# Design review: an antibody Fv against peptidyl-tRNA hydrolase

The target is peptidyl-tRNA hydrolase from Aeropyrum pernix: MTGEGYKQAIVVRRDLGMGRGKAAAQAAHASCEAVFLILESGRPEWRRWLEMWRLQGQAKVVLRVESLAELQEVYSKAVEEGLPASFVRDAGKTQLEPGTPTAAAVGPAPSRLVDRITGGLKLF

The starting Fv, with heavy and light chains each numbered sequentially: VH: QVQLVQSGAEVKKPGASVKVSCKAFGYTFTDYDIHWVRQAPGQGLEWVGWINPDSGDTNYAQKFQGRVTMTRDTSISTAYMELSRLRSDDTAVYYCARAKPGAGIFDIWGQGTMVTVSS VL: DIQMTQSPSSVSASVGDRVTIACRASESVMLMLNWYQQRPGKAPQLLIYAAFFLKSGVPSRFSGSGSGTDFTLTINSLQPEDFATYYCQQNLRLPLTFGGGTKLEIK

Folding the sequences together gives this model.
């Protein structure tokens, strides 16, 4: 089983019209929250995936969705499949309403598993 | 139909052991962890532990460490929980429930097995 | 261990009422919070996972909200079948822990 790839897919709501800096910050927030979840949970399989992902260079892809419903579906499918995932909301220090869902992350996890969730999404 | 079916009610004396079975139907048994949760009469829910049926790995709540053993037989899609050195405060309904590995979200529950411990 | 505290322990309500049930964790569980319904004499059934996602087949009158330490289950327009006990449960870390339950009784 050599060469198994690990990645994190970060999904950002393009419909919100966030500026580049804001969108990048929300993507970073989602990425970090998924890692924090793994570290706080103590699940051995997720810890192993995190370790392998780090060793392989922490591959990330930033993808887009065009609605809250699409963002929610990505997150709920990841959770239902037992993957580490995050769902982040804006803290309200910007033009967005406080608590606006902005981004989600799936993984780090085996690429084949992440792709089942996000493989049909467009790059951001 | 996805379901978990448990063995029948048990009446035991203090100091004895009980072994409860949980048979899975309608899904691939080794794809989900089996958790055990108990409920004393009129009380809330208490997590006992889990087993991964694929690996056989287990984790038990500290309260039950040394008294509980969880096993499985993958050939008949059945998980078991054995609780030893029973006390009257072990009287409860014992449920099995499934979750995706590592998830701890119980989407399917067994019907429960009443275990009564009385002298 | 993460302790889960539910309030109220019981509530009486009529069909058609709106009810809210609170759940508090002793430390942040992020979004790792689930809700179960248990009717008398029956096994619990999953209602909500990840704080706010409804399990397939659960009526839309149920909703969940919250993150971190404070969570709420809301039932809009109660139906006769909703009179049951409700439990929250965290799944961030082992041991998995439940709230003490909230019994919803018909008035």

All structures and outcomes here come from computation, not from experiment.

## Round 1: heavy P101→H

The model says heavy P101→H, in CDR-H3, leaves the interface about as strong as before. Proline only grazes target E45 and G82, and histidine grazes G82 alone, so little is lost or gained. The starting design remains the template, the best design so far.

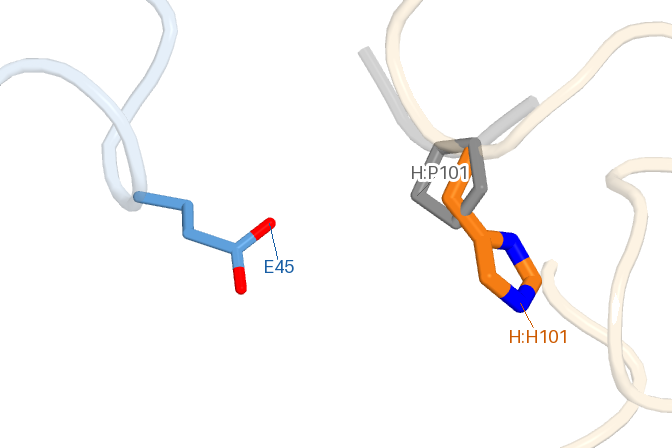
Heavy P101→H beside target E45, with the old side chain gray, the new one orange and target residues blue. Throughout, dashed lines are the polar contacts of just the one model drawn; the text follows the consensus of the predictions, so the two can differ.

## Round 2: light Y49→R

Light Y49→R, a framework replacement, is expected to lower affinity. Tyrosine lies against target V79 and E80 and hydrogen-bonds to E80. Arginine keeps the V79 contact, forms a salt bridge with E80 and hydrogen-bonds to target S76, but light L92 and R93 lose contacts around target E40 and S41. The new polar bonds apparently cannot offset those losses and the missing ring. The template keeps tyrosine.

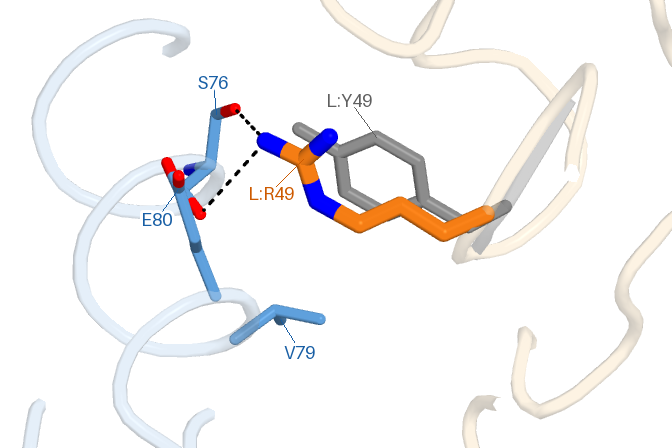
Light Y49→R with target S76, V79 and E80.

## Round 3: light R93→N

Light R93→N, in CDR-L3, is predicted to make the binder far less potent than the template. Arginine rests on target E40 and S41, hydrogen-bonding to the E40 backbone and pairing with its carboxylate. Asparagine still touches S41 and bonds to the backbone of target E40 and G42, but loses the salt bridge and E40 packing, a likely cause of the decline. Light F52 also loses contact with target F87. Arginine stays.

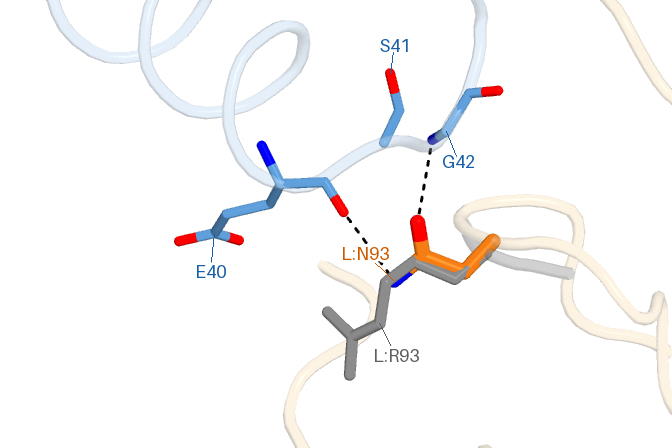
Light R93→N with target E40, S41 and G42.

## Round 4: heavy G102→D

Bearing heavy G102→D in CDR-H3, the Fv binds with about the same predicted strength. The backbone hydrogen bond to target R43 persists, and aspartate adds packing against R43 and W46. It also brings a negative charge near target E45, which may cancel the benefit. The template is unchanged.

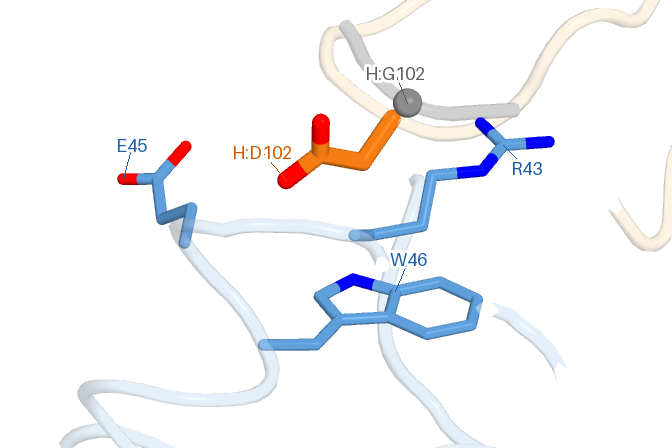
Heavy G102→D with target R43, E45 and W46.

## Round 5: heavy I105→E

The heavy I105→E variant is dropped, as its modelled binding is probably worse. Either side chain at this CDR-H3 position only brushes target V79. Elsewhere, light L92 loses its packing against target E40, and light R93 its hydrogen bond to that residue's backbone, so any penalty may be indirect.

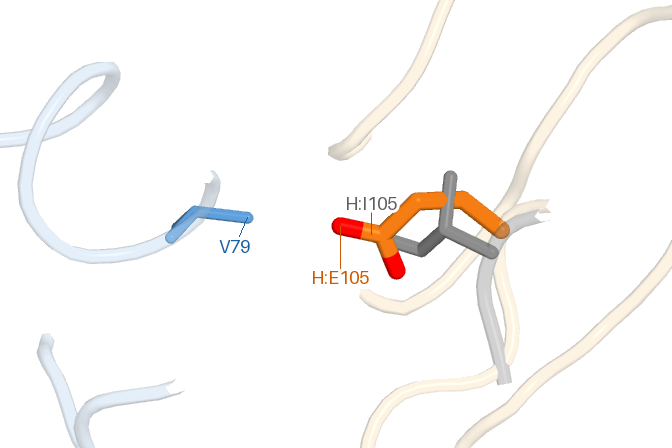
Heavy I105→E beside target V79.

## Round 6: light L92→R

The model says light L92→R, in CDR-L3, greatly weakens the interface. Leucine sits against target E40 and S41, whereas the arginine variant cannot be placed reliably. A longer, positive side chain may be hard to fit near target R43, though no dependable contacts support that reading. The template keeps leucine.

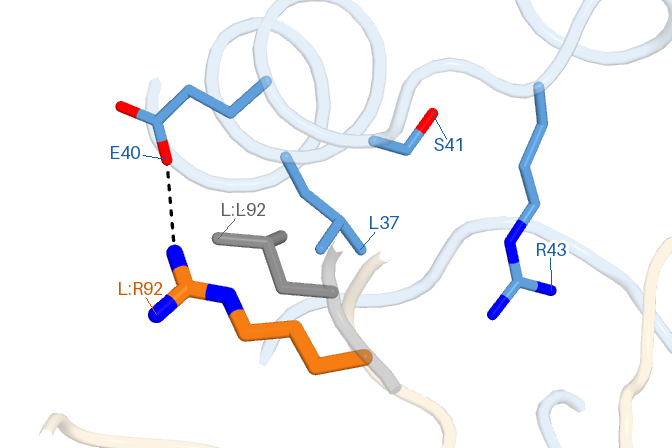
Light L92→R with target L37, E40, S41 and R43.

## Round 7: light L31→F

Light L31→F, in CDR-L1, is expected to lower affinity sharply. Leucine makes only glancing contact with target Y75 and F87, and phenylalanine leaves the binding geometry uncertain. Such faint contacts do not explain so large a loss, although the ring may lack room. Leucine stays.

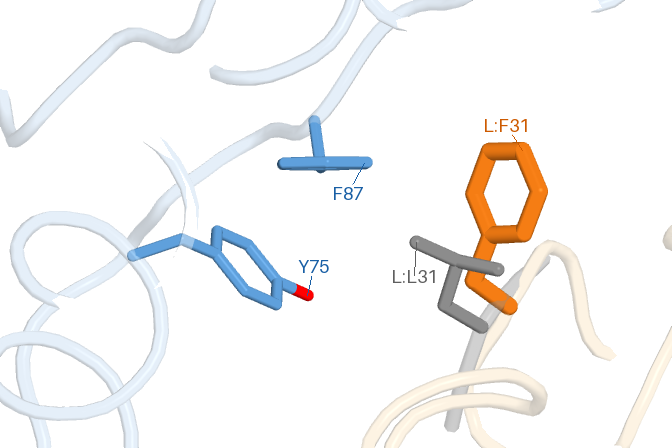
Light L31→F with target Y75 and F87.

## Round 8: light F53→S

Light F53→S, in CDR-L2, is predicted to make the binder more potent than the template. Phenylalanine lies along target Q72, Y75 and S76 on a helix. Serine trades that packing for a hydrogen bond to S76, while light A50 gains contact with target V79 and light F52 with target Y75. In this template, the smaller residue may let its neighbours settle against the helix. The replacement is carried forward.

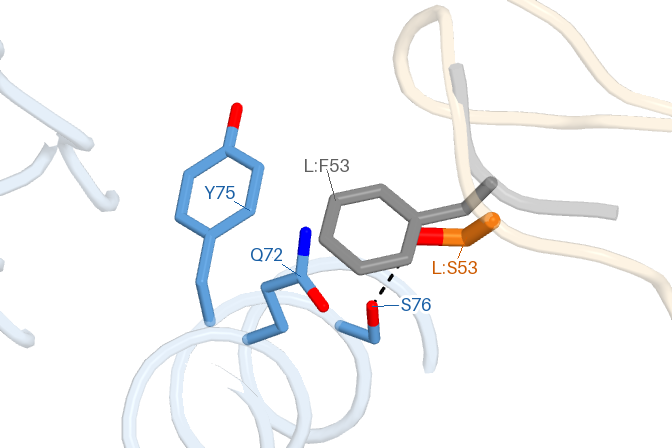
Light F53→S with target Q72, Y75 and S76.

## Round 9: light F52→M

Bearing light F52→M in CDR-L2, the Fv is predicted to bind less strongly. Both side chains contact target Y75 and F87, and light M32 even gains contact with target W46, so the contacts alone do not explain the loss. A rigid ring may suit these aromatic partners better than flexible methionine. The template keeps phenylalanine.

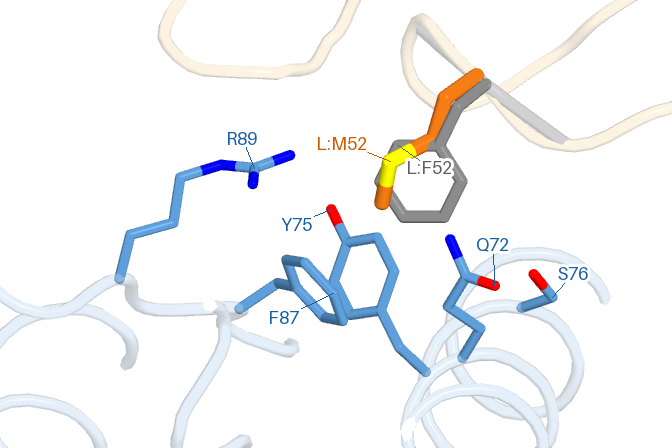
Light F52→M with nearby target residues, including Y75 and F87.

## Round 10: light M32→W

The light M32→W variant is dropped, with far worse computed binding. This CDR-L1 methionine rests against target L37, a hydrophobic pairing. Tryptophan yields no trustworthy bound arrangement. It is also hydrophobic, but its broad, rigid ring may not fit where methionine does.

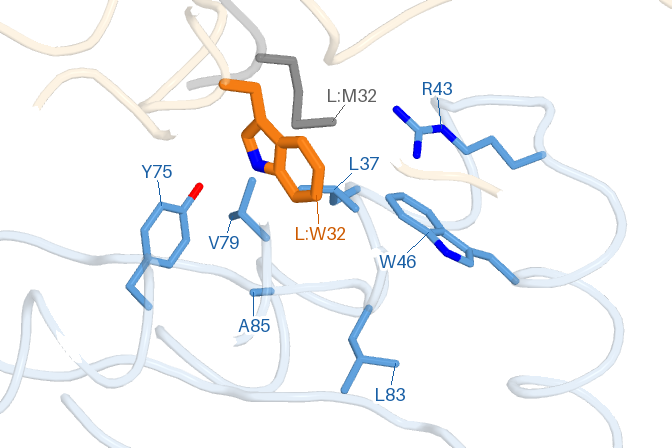
Light M32→W with surrounding target residues, including L37, W46, Y75 and V79.

## Round 11: light M32→R

The model says light M32→R severely weakens the interface. Arginine gives up target L37, reaching W46 and V79 and hydrogen-bonding to the L83 backbone. The Fv shifts: light Y49 and A50 leave target V79, light F52 leaves target Y75, and heavy K100 approaches the like-charged target R116. Together with round 10, this suggests a site that tolerates neither extra bulk nor charge. Methionine stays.

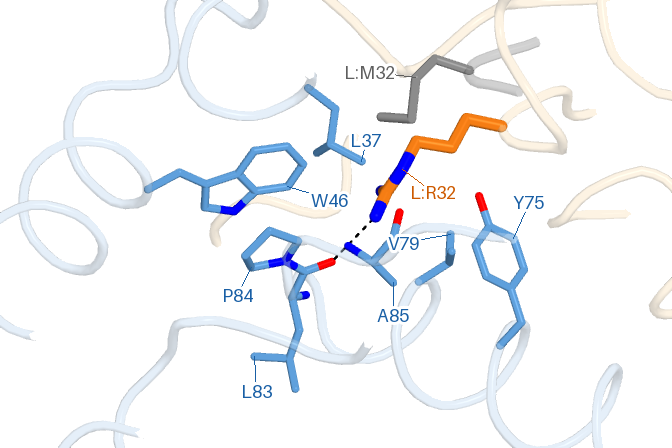
Light M32→R with surrounding target residues, including L37, W46, V79 and L83.

## Round 12: heavy G102→L

Heavy G102→L is expected to raise affinity greatly. Leucine retains glycine's backbone hydrogen bond to target R43 and adds packing against target E45, W46, W49 and G82. Light L92 also gains a backbone hydrogen bond to R43. The contrast with aspartate suggests that this tryptophan-lined patch rewards a nonpolar side chain, which covers the rings without repelling E45. This variant becomes the template.

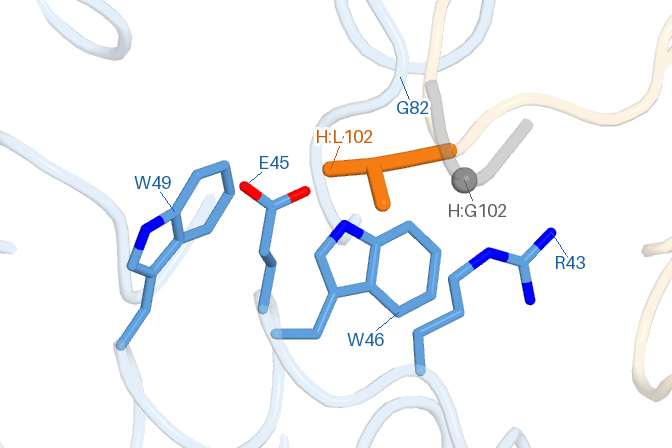
Heavy G102→L with target R43, E45, W46, W49 and G82.

## Round 13: heavy D57→E

Heavy D57→E, in CDR-H2, is predicted to leave the binder about as potent as the template. Neither residue makes lasting contact with the target, and the replacement lengthens the side chain without altering its charge. It is not carried forward.

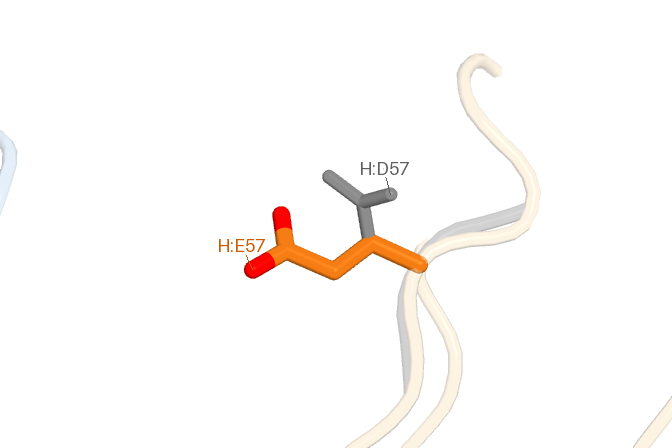
Heavy D57→E, with no target residue near enough to draw.

## Round 14: heavy P101→H

Bearing heavy P101→H, now next to heavy L102, the Fv binds with essentially unchanged modelled strength. Proline skims target E81 and G82. Histidine hydrogen-bonds to target E45, and heavy K100 gains packing against target E80. The new bond may do little more than replace bonds to water. The template keeps proline.

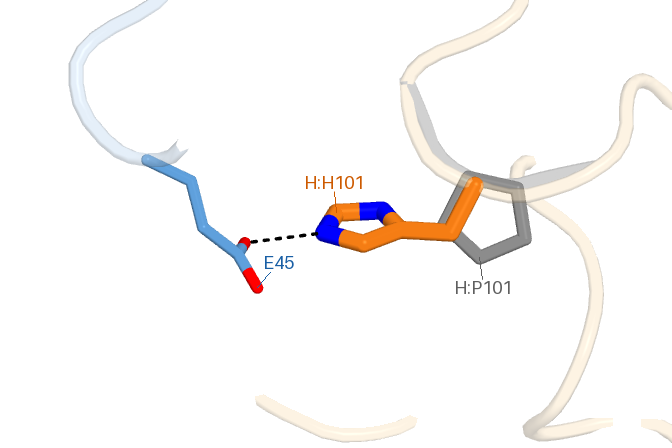
Heavy P101→H beside target E45.

## Round 15: light M30→R

The light M30→R variant shows no clear gain or loss in predicted binding. This CDR-L1 methionine contacts target F36 and L37, while arginine lies against L37 and E40 and forms salt bridges with E33 and E40. Packing changes elsewhere, and hydrogen bonds disappear between light Y49 and target E80 and between heavy A103 and target R43. Gains and losses appear to balance, and the template stands.

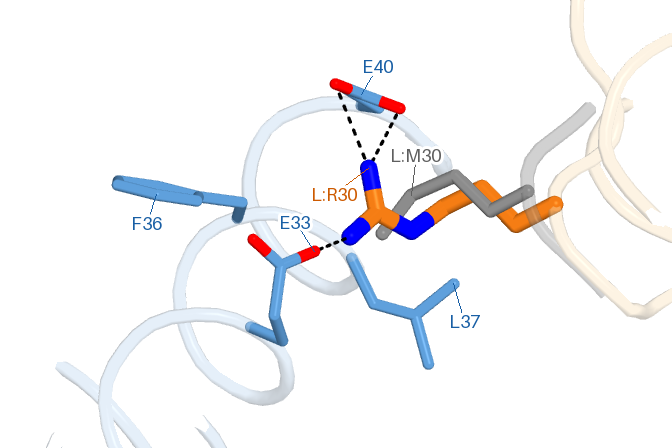
Light M30→R with target E33, F36, L37 and E40.

## Round 16: heavy G104→Y

The model says heavy G104→Y, in CDR-H3, slightly strengthens the interface. Glycine has no stable target contact, whereas tyrosine lies against target R43, and aromatic rings often pair well with arginine's flat, charged tip. Heavy A103 loses its backbone hydrogen bond to R43, which may limit the gain. Tyrosine joins the template.

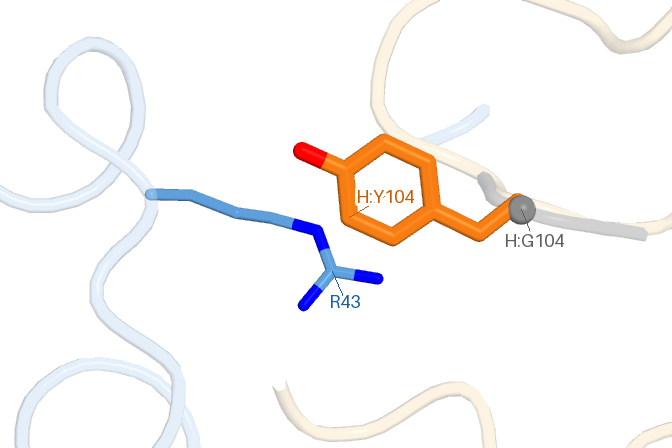
Heavy G104→Y beside target R43.

## Round 17: light M30→R

On the updated template, light M30→R is expected to leave affinity about the same. Methionine touches target F36, L37 and E40. Arginine keeps F36 and L37, forms salt bridges with target E33 and E40, and bonds to the E33 backbone. However, light R93 loses its own E40 salt bridge, light L92 its E40 packing, and light Y49 its hydrogen bond to target E80. Arginine again seems to exchange interactions without net benefit, so methionine stays.

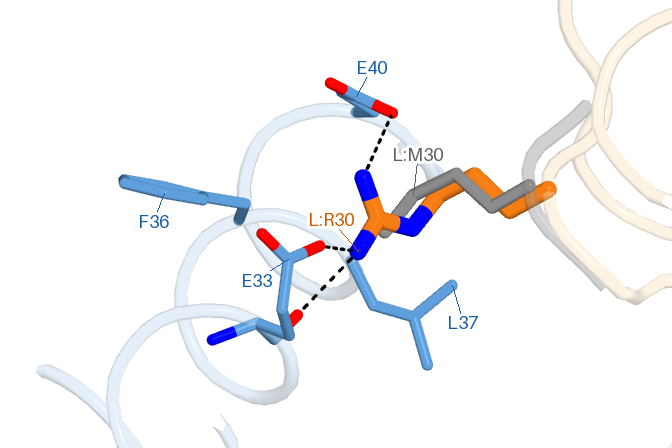
Light M30→R with target E33, F36, L37 and E40.

## Round 18: light S53→F

Light S53→F, restoring the starting residue, is predicted to leave potency about level with the template. Phenylalanine regains packing along target Q72, Y75 and S76 in place of the S76 hydrogen bond. Light L31 and A50 lose contact with target Y75, and A50 also with target V79. The advantage of serine in round 8 may therefore depend on the rest of the design, though the contacts do not show why. Serine stays.

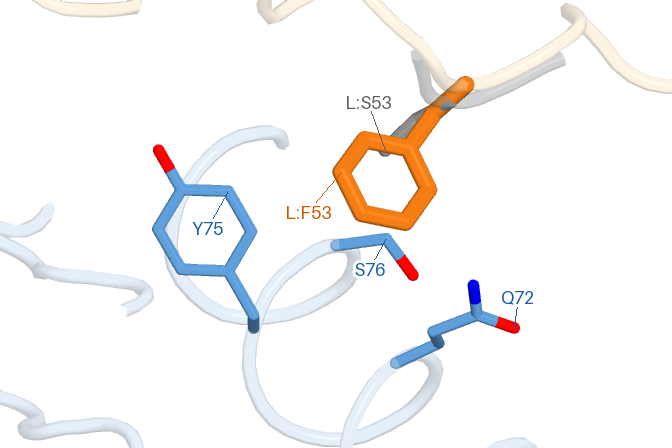
Light S53→F with target Q72, Y75 and S76.

## The resulting design

The best design in the series carries light F53→S + heavy G102→L + heavy G104→Y. Its predicted binding is far better than that of the start, and its interface is modelled with confidence.

Its sequence: VH: QVQLVQSGAEVKKPGASVKVSCKAFGYTFTDYDIHWVRQAPGQGLEWVGWINPDSGDTNYAQKFQGRVTMTRDTSISTAYMELSRLRSDDTAVYYCARAKPLAYIFDIWGQGTMVTVSS VL: DIQMTQSPSSVSASVGDRVTIACRASESVMLMLNWYQQRPGKAPQLLIYAAFSLKSGVPSRFSGSGSGTDFTLTINSLQPEDFATYYCQQNLRLPLTFGGGTKLEIK

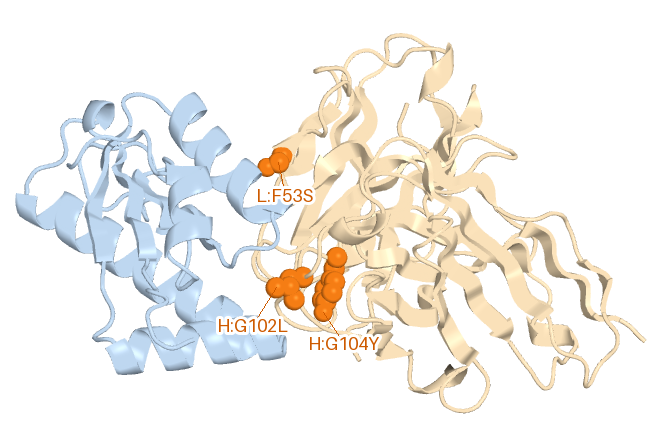
The whole final complex, with the target pale blue, the binder pale orange and side chains that differ from the start as orange spheres.

## What this target wants from a binder

In CDR-H3, the predictions favor nonpolar leucine at heavy 102, covering target W46 and W49. It gives the largest gain, where aspartate gives none. Tyrosine at heavy 104 adds a little against target R43, which also hydrogen-bonds to the backbones of heavy L102 and light N91 and L92. Heavy K100 pairs with target E81, although no replacement tests it.

Along the target helix from Q72 to E81, the predictions favor aromatic residues at light 49, against target V79 and E80, and at light 52, between target Y75 and the strand residue F87. Serine suits light 53, though phenylalanine does about as well in the final design. Around target L37 to S41, they favor methionine at light 32, leucine at light 92 and arginine at light 93 to pair with target E40.

The predictions argue against large rings at light 31 and 32, arginine at light 32, 49 and 92, and probably glutamate at heavy 105. Light 30, heavy 57 and heavy 101 tolerate the replacements tried without benefit. A new salt bridge or hydrogen bond alone does not ensure better predicted binding, so each needs weighing against the contacts lost elsewhere.